Interviewer: The target is an exosome protein from an unclassified Bathyarchaeota archaeon, possibly one domain of it. The binder is a nanobody, and residues are numbered sequentially along each chain as shown.
Target: MHEEKLIKTAEITVFAHATEDEEKVKQAIKRIAPYEHSFEEQRLSGHYEDPITLLKSKISKKKEASDLLSNIISKLSSLDRQTLLDELPNRVDPQGNLFLRLDKQKAFNGKITLHENDPIRIKFKFQLPHKADPSLTIREYIVNLEEDET
Starting nanobody: QVQLVESGGGSVQAGGSLRLSCAASGYPGPMDVMGWFRQAPGKEREGVAALVTDSGITYYADSVKGRFTVSLDNAKNTVYLQMNSLKPEDTALYYCAASLDASPLVTRDVGGYYWGQGTQVTVSA

The predicted pose of the binder on its target:
Amino acid sequence: MHEEKLIKTAEITVFAHATEDEEKVKQAIKRIAPYEHSFEEQRLSGHYEDPITLLKSKISKKKEASDLLSNIISKLSSLDRQTLLDELPNRVDPQGNLFLRLDKQKAFNGKITLHENDPIRIKFKFQLPHKADPSLTIREYIVNLEEDET
Amino acid sequence: QVQLVESGGGSVQAGGSLRLSCAASGYPGPMDVMGWFRQAPGKEREGVAALVTDSGITYYADSVKGRFTVSLDNAKNTVYLQMNSLKPEDTALYYCAASLDASPLVTRDVGGYYWGQGTQVTVSA
């Protein structure tokens, strides 16, 4: 119960390449985060000057941000959950942001899998207790989510 | 711990060129974005150029497009800024930056970066 108050916002970022249908990329995001989205869009150039769109959606409601992380953790495989926990110092910054990278292609089918190349990027902003170790605090948060769901 | 070490700054006359380097070390996983910010005296820090390390996507401030080029040597985990046709208004302290988040340069959110100490670039008329 109190863990839901630690997450302030979530922010979803994804690249839509010239060969991809931008609306289908937005649909993949909605499959994993079924909330209202107001997508910000920015046009970029890739390495060979091909057009690429950066899509960004901010989840400002604390309950939705907390539910999103809970849903992701519950649907990750046991291997992916362990990988996330083992790598957590590399996924948490000193400001208490947690960075997840999910498989964009599998998200079209509603599957939640960790993936490093061309992912759906999700940043969770935590409000940490005074002087708390960000990585350790966020690890405990995730572990407690697993316990609450079983 | 992540360390960013800049080099290549200096003084040059207008129309000249400089090449900045930034070597990243300390591990632990790949940075999502590496790039360059600058701050002139009395001004706010601004994004100059960056690239997304897994895809090579680049972005540039309008004031430097066509003159500056950012590139990455993946093997050395080193980002470069080639600065051509330098102008006096390019005079600033240039910071290397790296982030776990792909969007900060584009969205002007400076939170979530690791920063170098900066290298001075001075362009005289």
How does the starting design sit?

Designer: All three CDR loops touch the target. In CDR1, the binder's P28 rests against the target's N90 and makes a backbone hydrogen bond to it, while D32 forms a salt bridge with R121. In CDR2, V52 and I57 lie against F15, with I57 also reaching L44 and I52. D54 pairs with R121 and hydrogen-bonds to the backbone of D118. In CDR3, D101 and D109 both form salt bridges with K123, L100 meets F99, and A102 touches F15 and R121. So the site mixes a greasy patch around F15 with several positive charges.

Interviewer: How are the effects of mutations known?

Designer: They are computed, not measured: a structure prediction model supplies the complexes, and comparing their interface scores gives each effect. Whether any of these designs really binds is unknown.

Interviewer: Take the mutant Y27->F/D101->N first. Y27 is in CDR1 and D101 in CDR3. What happens?

Designer: It ranks worse than the starting design, which stays the working design. Y27 has only light contact with the target's N90. D101 does more: it touches F99 and pairs with K123, although it also sits near the like-charged E11. The mutant has no reliably placed structure, so its new contacts are unknown. A likely reason for the loss is that asparagine has no charge to offer K123, but the two mutations aren't separated.

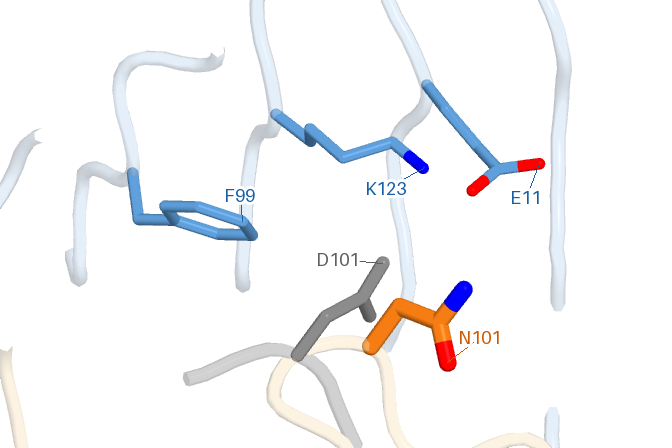
Close-up of D101->N, with the old side chain in gray, the new one in orange and the target's E11, F99 and K123 in blue. Dashes in these pictures mark polar contacts in a single prediction; some don't hold up in repeat predictions, and the text doesn't count them.

Interviewer: The next mutant is G56->L/I57->P/D101->K, with two changes in CDR2 and one in CDR3.

Designer: The calculation disfavors it, and the working design is unchanged. I57 lies against the target's F15, L44 and I52, a good place for a greasy side chain, while G56 only brushes G46 and H47. At 101, lysine replaces a negative charge with a positive one facing K123, and that repulsion probably contributes. The new arrangement isn't predicted with confidence, so the blame can't be divided among the three.

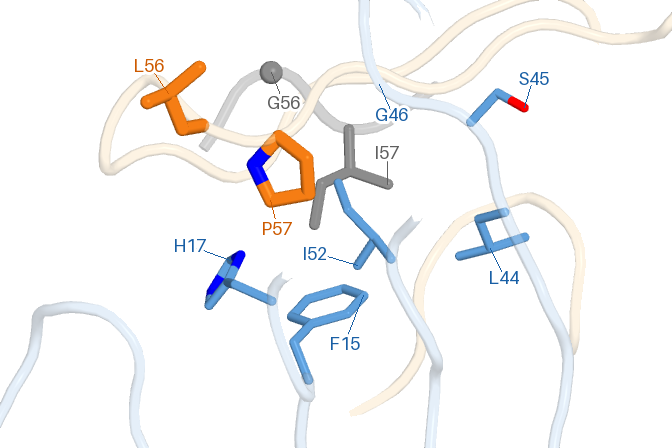
Close-up of I57->P and G56->L with the target's F15, H17, L44, S45, G46 and I52.

Interviewer: Now D32->Q/S55->L/Y113->F, one mutation in each CDR.

Designer: This mutant ranks better and becomes the working design. Q32 gives up the salt bridge with the target's R121 but keeps a hydrogen bond to it and now rests on R101. S55 had only slight contact with H47, whereas L55 reaches F15, H17 and D118. Position 113 has no lasting contact either way. There are costs: I57 loses L44, T58 loses its backbone pairing with S45, and A102 loses F15. The added greasy contact from L55 may outweigh them, though no variant isolates it.

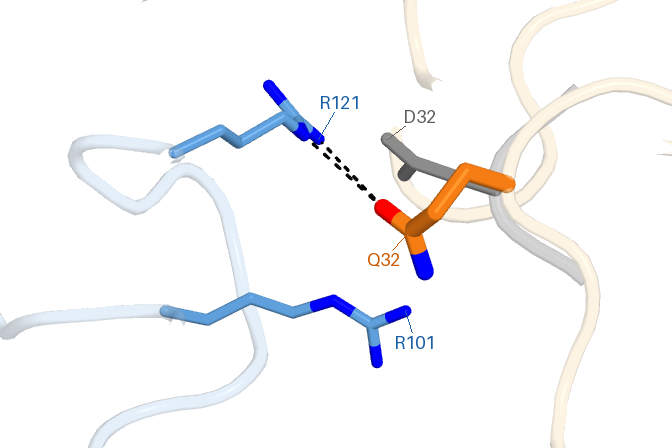
Close-up of D32->Q with the target's R101 and R121.

Interviewer: From there, consider P30->D/L55->N/I57->V, touching CDR1 once and CDR2 twice.

Designer: It is predicted to weaken binding, so the working design stands. P30 just grazes the target's R101. L55 covers F15, H17 and D118, and I57 covers F15 and I52. Asparagine is polar where leucine was greasy, and valine is smaller than isoleucine, so a poorer fit to the patch around F15 is a reasonable inference. The mutant's own contacts can't be read with confidence.

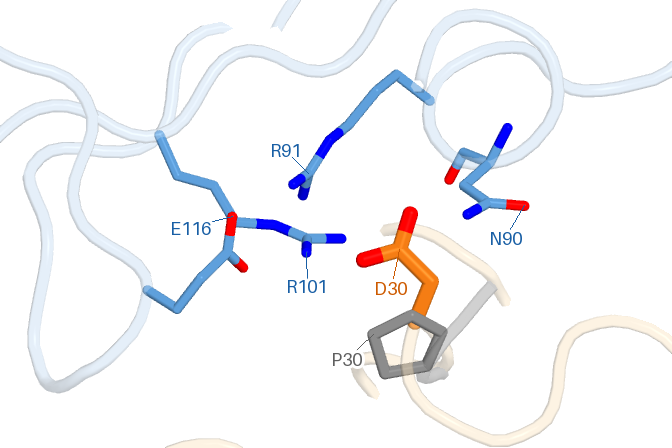
Close-up of P30->D, laid onto the earlier design's pose, with the target's N90, R91, R101 and E116.

Interviewer: What about I57->V/G112->P/Y114->D, which combines CDR2 with the end of CDR3?

Designer: The modelled interaction gets weaker, and the mutant isn't carried forward. I57 again gives up some greasy bulk near the target's F15 and I52. G112 lightly meets Q95, and Y114 lightly meets D93 and P94. An aspartate at 114 would bring a negative charge near the target's D93, which may hurt. With no dependable pose for the mutant, that remains a suggestion.

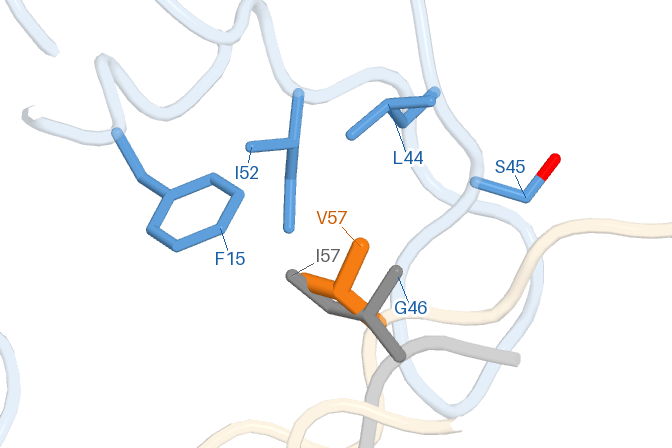
Close-up of I57->V with the target's F15, L44, S45, G46 and I52.

Interviewer: Next is A102->G/L105->R, both in CDR3.

Designer: It ranks worse, leaving the working design in place. A102 rests on the target's R121, while G102 keeps only faint contact with R121 and F15. L105 starts with a light touch on Q42, and R105 has no lasting contact at all. Glycine has no side chain to fill the space, which could explain part of the loss, but L105->R may matter as well.

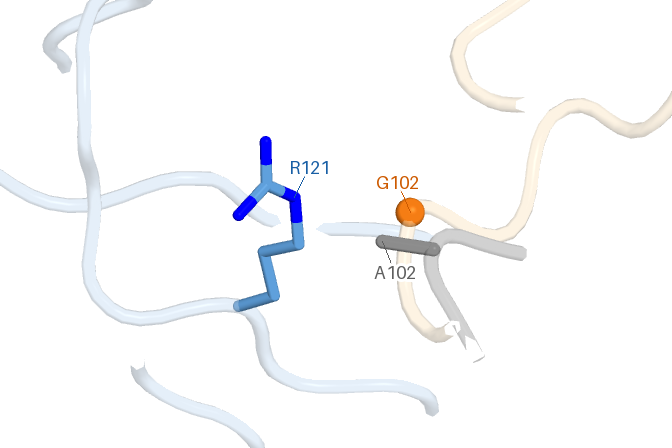
Close-up of A102->G with the target's R121.

Interviewer: And V52->D/T58->L/L100->V, with two changes in CDR2 and one in CDR3?

Designer: It is predicted to destabilize the complex by a large margin, so the working design is kept. V52 sits against the target's F15, L100 against D93 and F99, and T58 just meets S45 and H47. Placing a charged aspartate beside the aromatic F15 is the likeliest problem. The shorter valine at 100 could add to it, and the mutant's pose is too uncertain to tell.

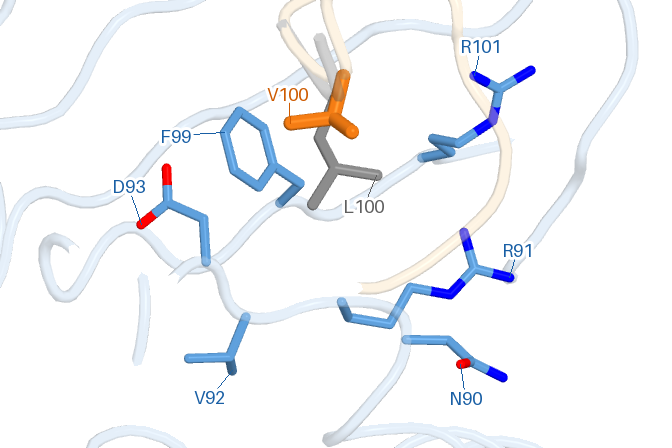
Close-up of L100->V with the target's N90, R91, V92, D93, F99 and R101.

Interviewer: Then P28->V/P30->S/A102->G, two in CDR1 and one in CDR3.

Designer: The calculation disfavors this one too, and nothing is carried forward. P28 has weak contact with the target's P89 and N90, P30 has weak contact with R101, and A102 leans on R121. Losing alanine's small side chain at 102 is again a plausible cause. No trustworthy structure shows what the new residues do, so all three remain suspects.

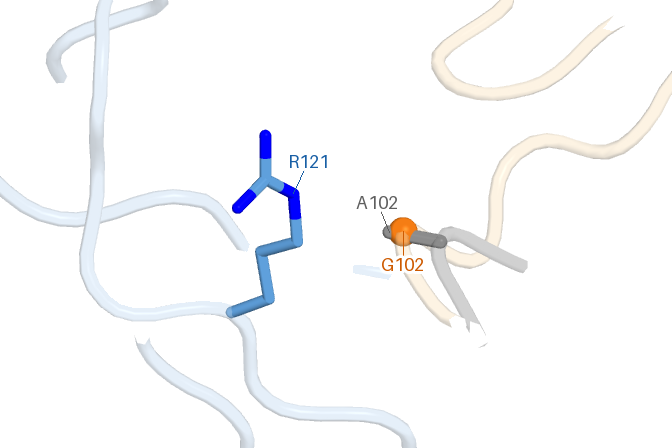
Close-up of A102->G with the target's R121.

Interviewer: Consider P30->S/G111->R, one mutation in CDR1 and one in CDR3.

Designer: The mutant is predicted to strengthen binding, and it becomes the working design. P30 only skims the target's R101, whereas S30 hydrogen-bonds to the backbone of N90 and rests against that residue. G111 has no steady partner, and R111 gains a light touch on Q95. Elsewhere, L100 picks up V92. Serine's polar side chain suits the new hydrogen bond, a likely part of the gain, though the two mutations come together.

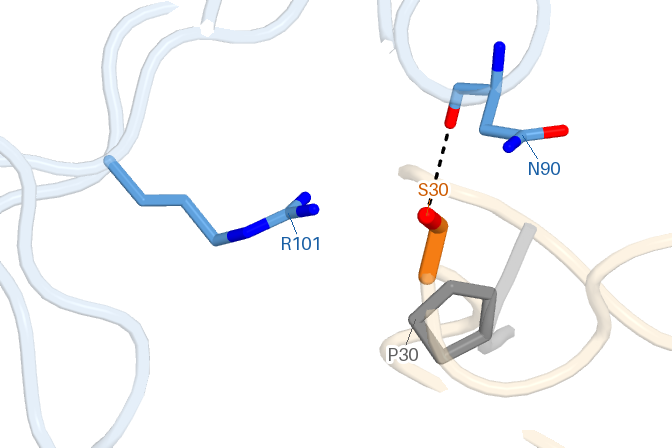
Close-up of P30->S with the target's N90 and R101.

Interviewer: On that background, what does P28->I/V52->L do in CDR1 and CDR2?

Designer: It ranks far worse, and the working design doesn't change. I28 gains slight contact with the target's N90, and L52 still meets F15, but the whole pose shifts. S30 loses its packing against N90, Q32 moves from R101 to R121, and D54 swaps its hydrogen bond to D118's backbone for contact with P119. G29 gains a backbone hydrogen bond to R101. Leucine's extra size at 52 may force the shift, but this mutant alone can't show that.

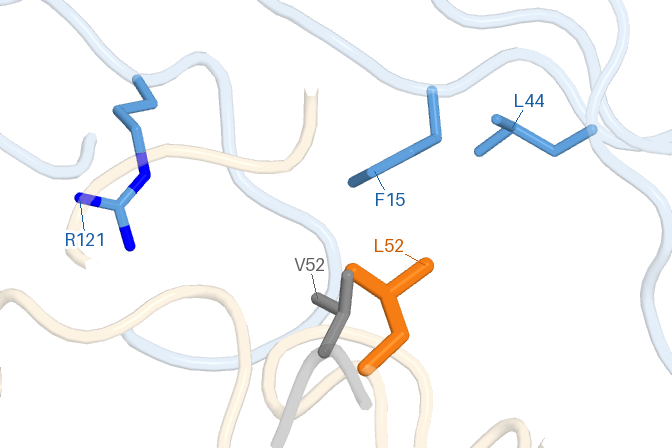
Close-up of V52->L with the target's F15, L44 and R121.

Interviewer: Now G26->N/L55->F, in CDR1 and CDR2.

Designer: The modelled interaction gets much weaker, so the mutant is dropped. G26 has no steady contact with the target, while L55 covers F15, H17 and D118. Phenylalanine is also greasy but bulkier, so it may not fit the same space. The mutant's pose is unclear, and G26->N isn't ruled out.

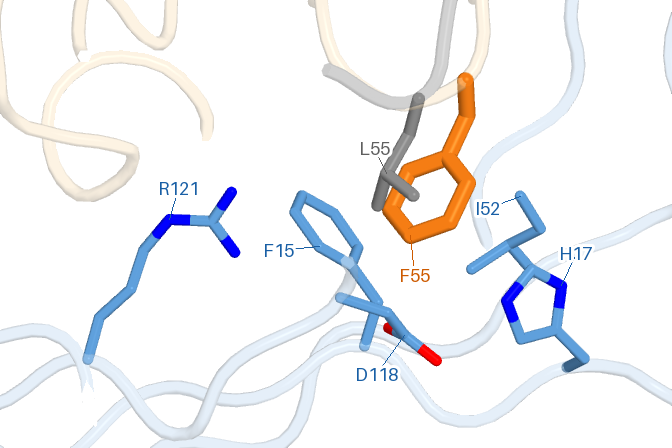
Close-up of L55->F with the target's F15, H17, I52, D118 and R121.

Interviewer: How about Q32->D/V52->L/S103->A, one in each CDR?

Designer: It is predicted to destabilize the complex, and the working design remains. D32 actually gains salt bridges with the target's R101 and R121, and L52 keeps F15. S103, which lightly meets E11, L54 and K56, becomes an alanine that only grazes K56. S30 no longer rests on N90, and L100 loses V92. Those losses may outweigh the new charge pairs, but their origin among the three mutations is unclear.

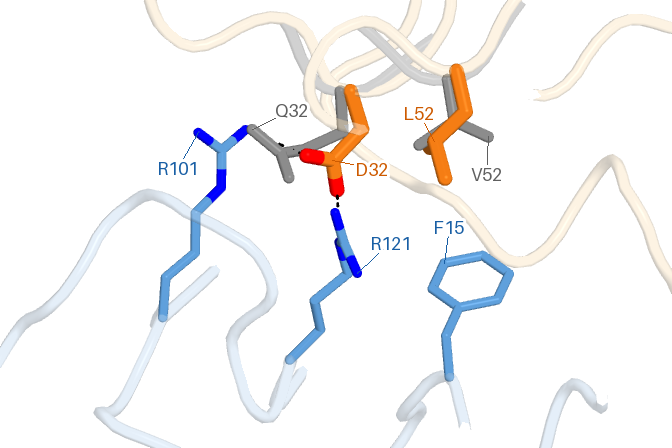
Close-up of Q32->D and V52->L with the target's F15, R101 and R121.

Interviewer: Next, G26->V/R111->D, in CDR1 and CDR3.

Designer: This mutant ranks worse and goes no further. Position 26 has no steady contact before or after. R111 loses its light touch on the target's Q95 when it becomes aspartate, and L100 loses V92. The shorter side chain at 111 may simply fall short of Q95, though G26->V could also play a part.

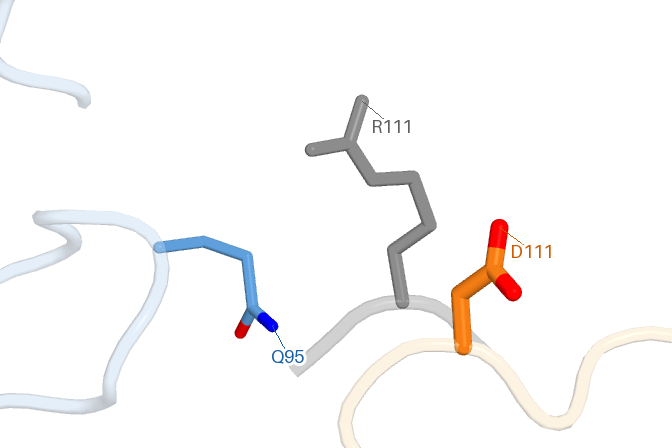
Close-up of R111->D with the target's Q95.

Interviewer: And P28->I/P104->A/V106->T, one in CDR1 and two in CDR3?

Designer: The calculation favors it, making it the new working design. Positions 28 and 104 have no steady target contact before or after. V106 packs against the target's Q42, and T106 keeps that contact while adding a hydrogen bond to it. A polar hydroxyl facing a polar glutamine is a sensible reason for the gain. I28 is tolerated here, which makes V52->L the stronger suspect in the earlier pairing with P28->I.

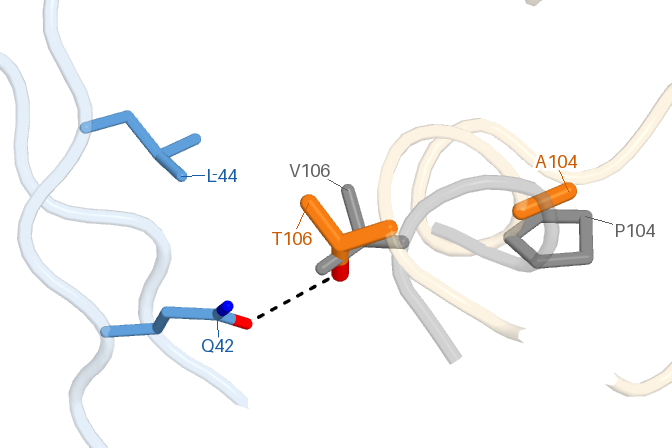
Close-up of V106->T and P104->A with the target's Q42 and L44.

Interviewer: Then Q32->D/S103->A/R108->G, one in CDR1 and two in CDR3.

Designer: It is predicted to weaken binding, so the working design holds. D32 again forms salt bridges with the target's R101 and R121, in place of Q32's packing on R101 and hydrogen bond to R121. S30 gains a backbone hydrogen bond to R101. S103 goes from resting on K56 to faint contact with E11, T13 and K56, and position 108 touches nothing steadily. These contacts don't clearly explain the result.

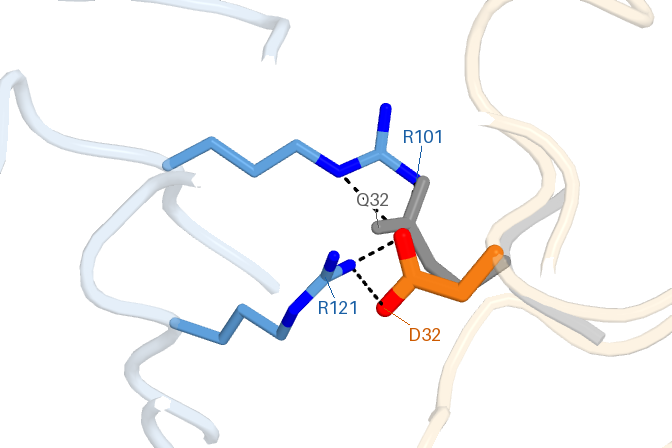
Close-up of Q32->D with the target's R101 and R121.

Interviewer: What of Y27->R/I57->S/D101->M, one in each CDR?

Designer: It ranks far worse and is set aside. Y27 now rests on the target's P89 and N90, I57 covers F15 and I52, and D101 pairs with K123. Methionine can't replace that charge, and serine is small and polar where isoleucine was greasy. Either could be costly, but no confident structure separates them.

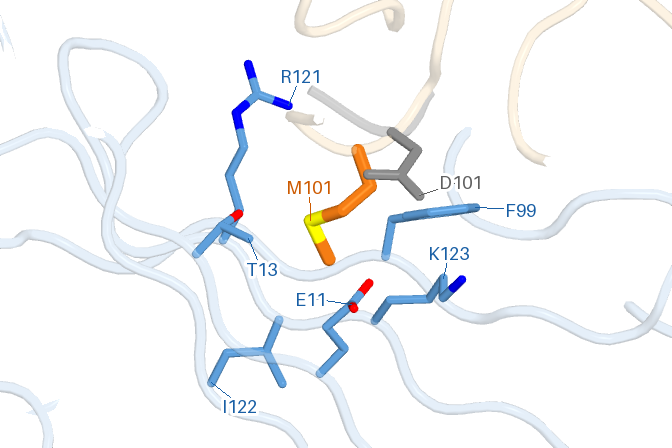
Close-up of D101->M with the target's E11, T13, F99, R121, I122 and K123.

Interviewer: And L55->I/T58->S/Y114->V, two in CDR2 and one in CDR3?

Designer: The modelled interaction gets weaker, and the working design stays put. I55 keeps the same partners as L55: the target's F15, H17 and D118. S58 trades slight contact with S45 for slight contact with H47. V114 loses Y114's packing on P94, and R111 loses its backbone hydrogen bond to Q95. The smaller, non-aromatic side chain at 114 is a plausible reason, but not an isolated one.

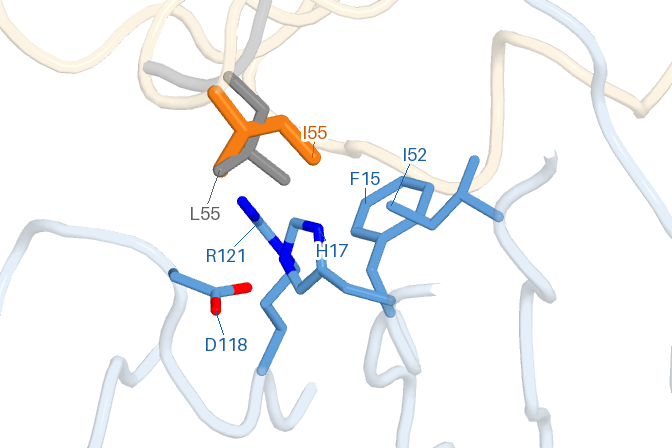
Close-up of L55->I with the target's F15, H17, I52, D118 and R121.

Interviewer: Which design stands at the end?

Designer: The mutant carrying P28->I/P104->A/V106->T on top of the earlier accepted mutations. It ranks far better than the start, and its interface is predicted with moderate confidence.
Final nanobody: QVQLVESGGGSVQAGGSLRLSCAASGYIGSMQVMGWFRQAPGKEREGVAALVTDLGITYYADSVKGRFTVSLDNAKNTVYLQMNSLKPEDTALYYCAASLDASALTTRDVRGFYWGQGTQVTVSA

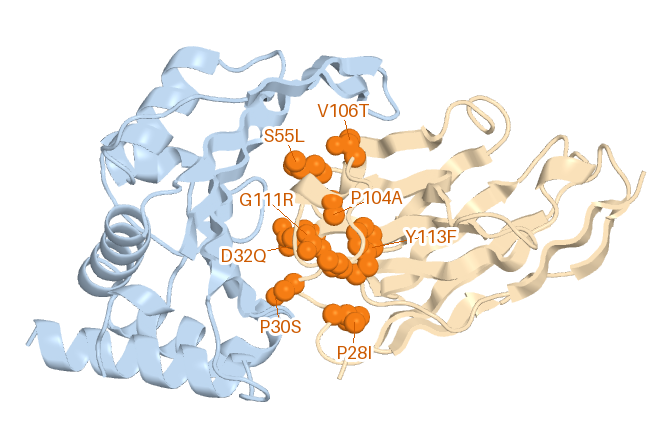
The whole final complex, with the target in pale blue, the binder in pale orange and the side chains that differ from the start as orange spheres.

Interviewer: What does this target want from a binder?

Designer: The predictions favor a greasy CDR2 against the target's F15, H17 and I52. V52, L55 and I57 do that work, and every replacement tried there after L55 arrives ranks worse, always alongside other mutations. Polar or charged residues look unsuitable, and similar greasy ones aren't safe swaps: V52->L, L55->F, L55->I and I57->V all appear in losing mutants.

They also favor a negative charge at 101 for K123. Asparagine, lysine and methionine all lose it, and all sit in mutants that rank worse. D54 keeps its contacts with R121 and D118 in the final design, but no mutation tests it.

Small polar residues suit two edges: S30 at N90, and T106 at Q42. S30 also appears in one losing mutant, so its benefit depends on company. At 32, glutamine belongs to the better designs, and aspartate ranks worse twice despite its salt bridges with R101 and R121. S103->A accompanies it both times, so the fault may be shared.

In CDR3, it seems best to keep A102 on F15 and R121, L100 near V92, D93 and F99, and Y114 on P94. Glycine at 102, valine at 100, and aspartate or valine at 114 occur only in losing mutants. The broad lesson is to match greasy to greasy and charge to opposite charge, and not to assume that an extra contact means a better predicted complex.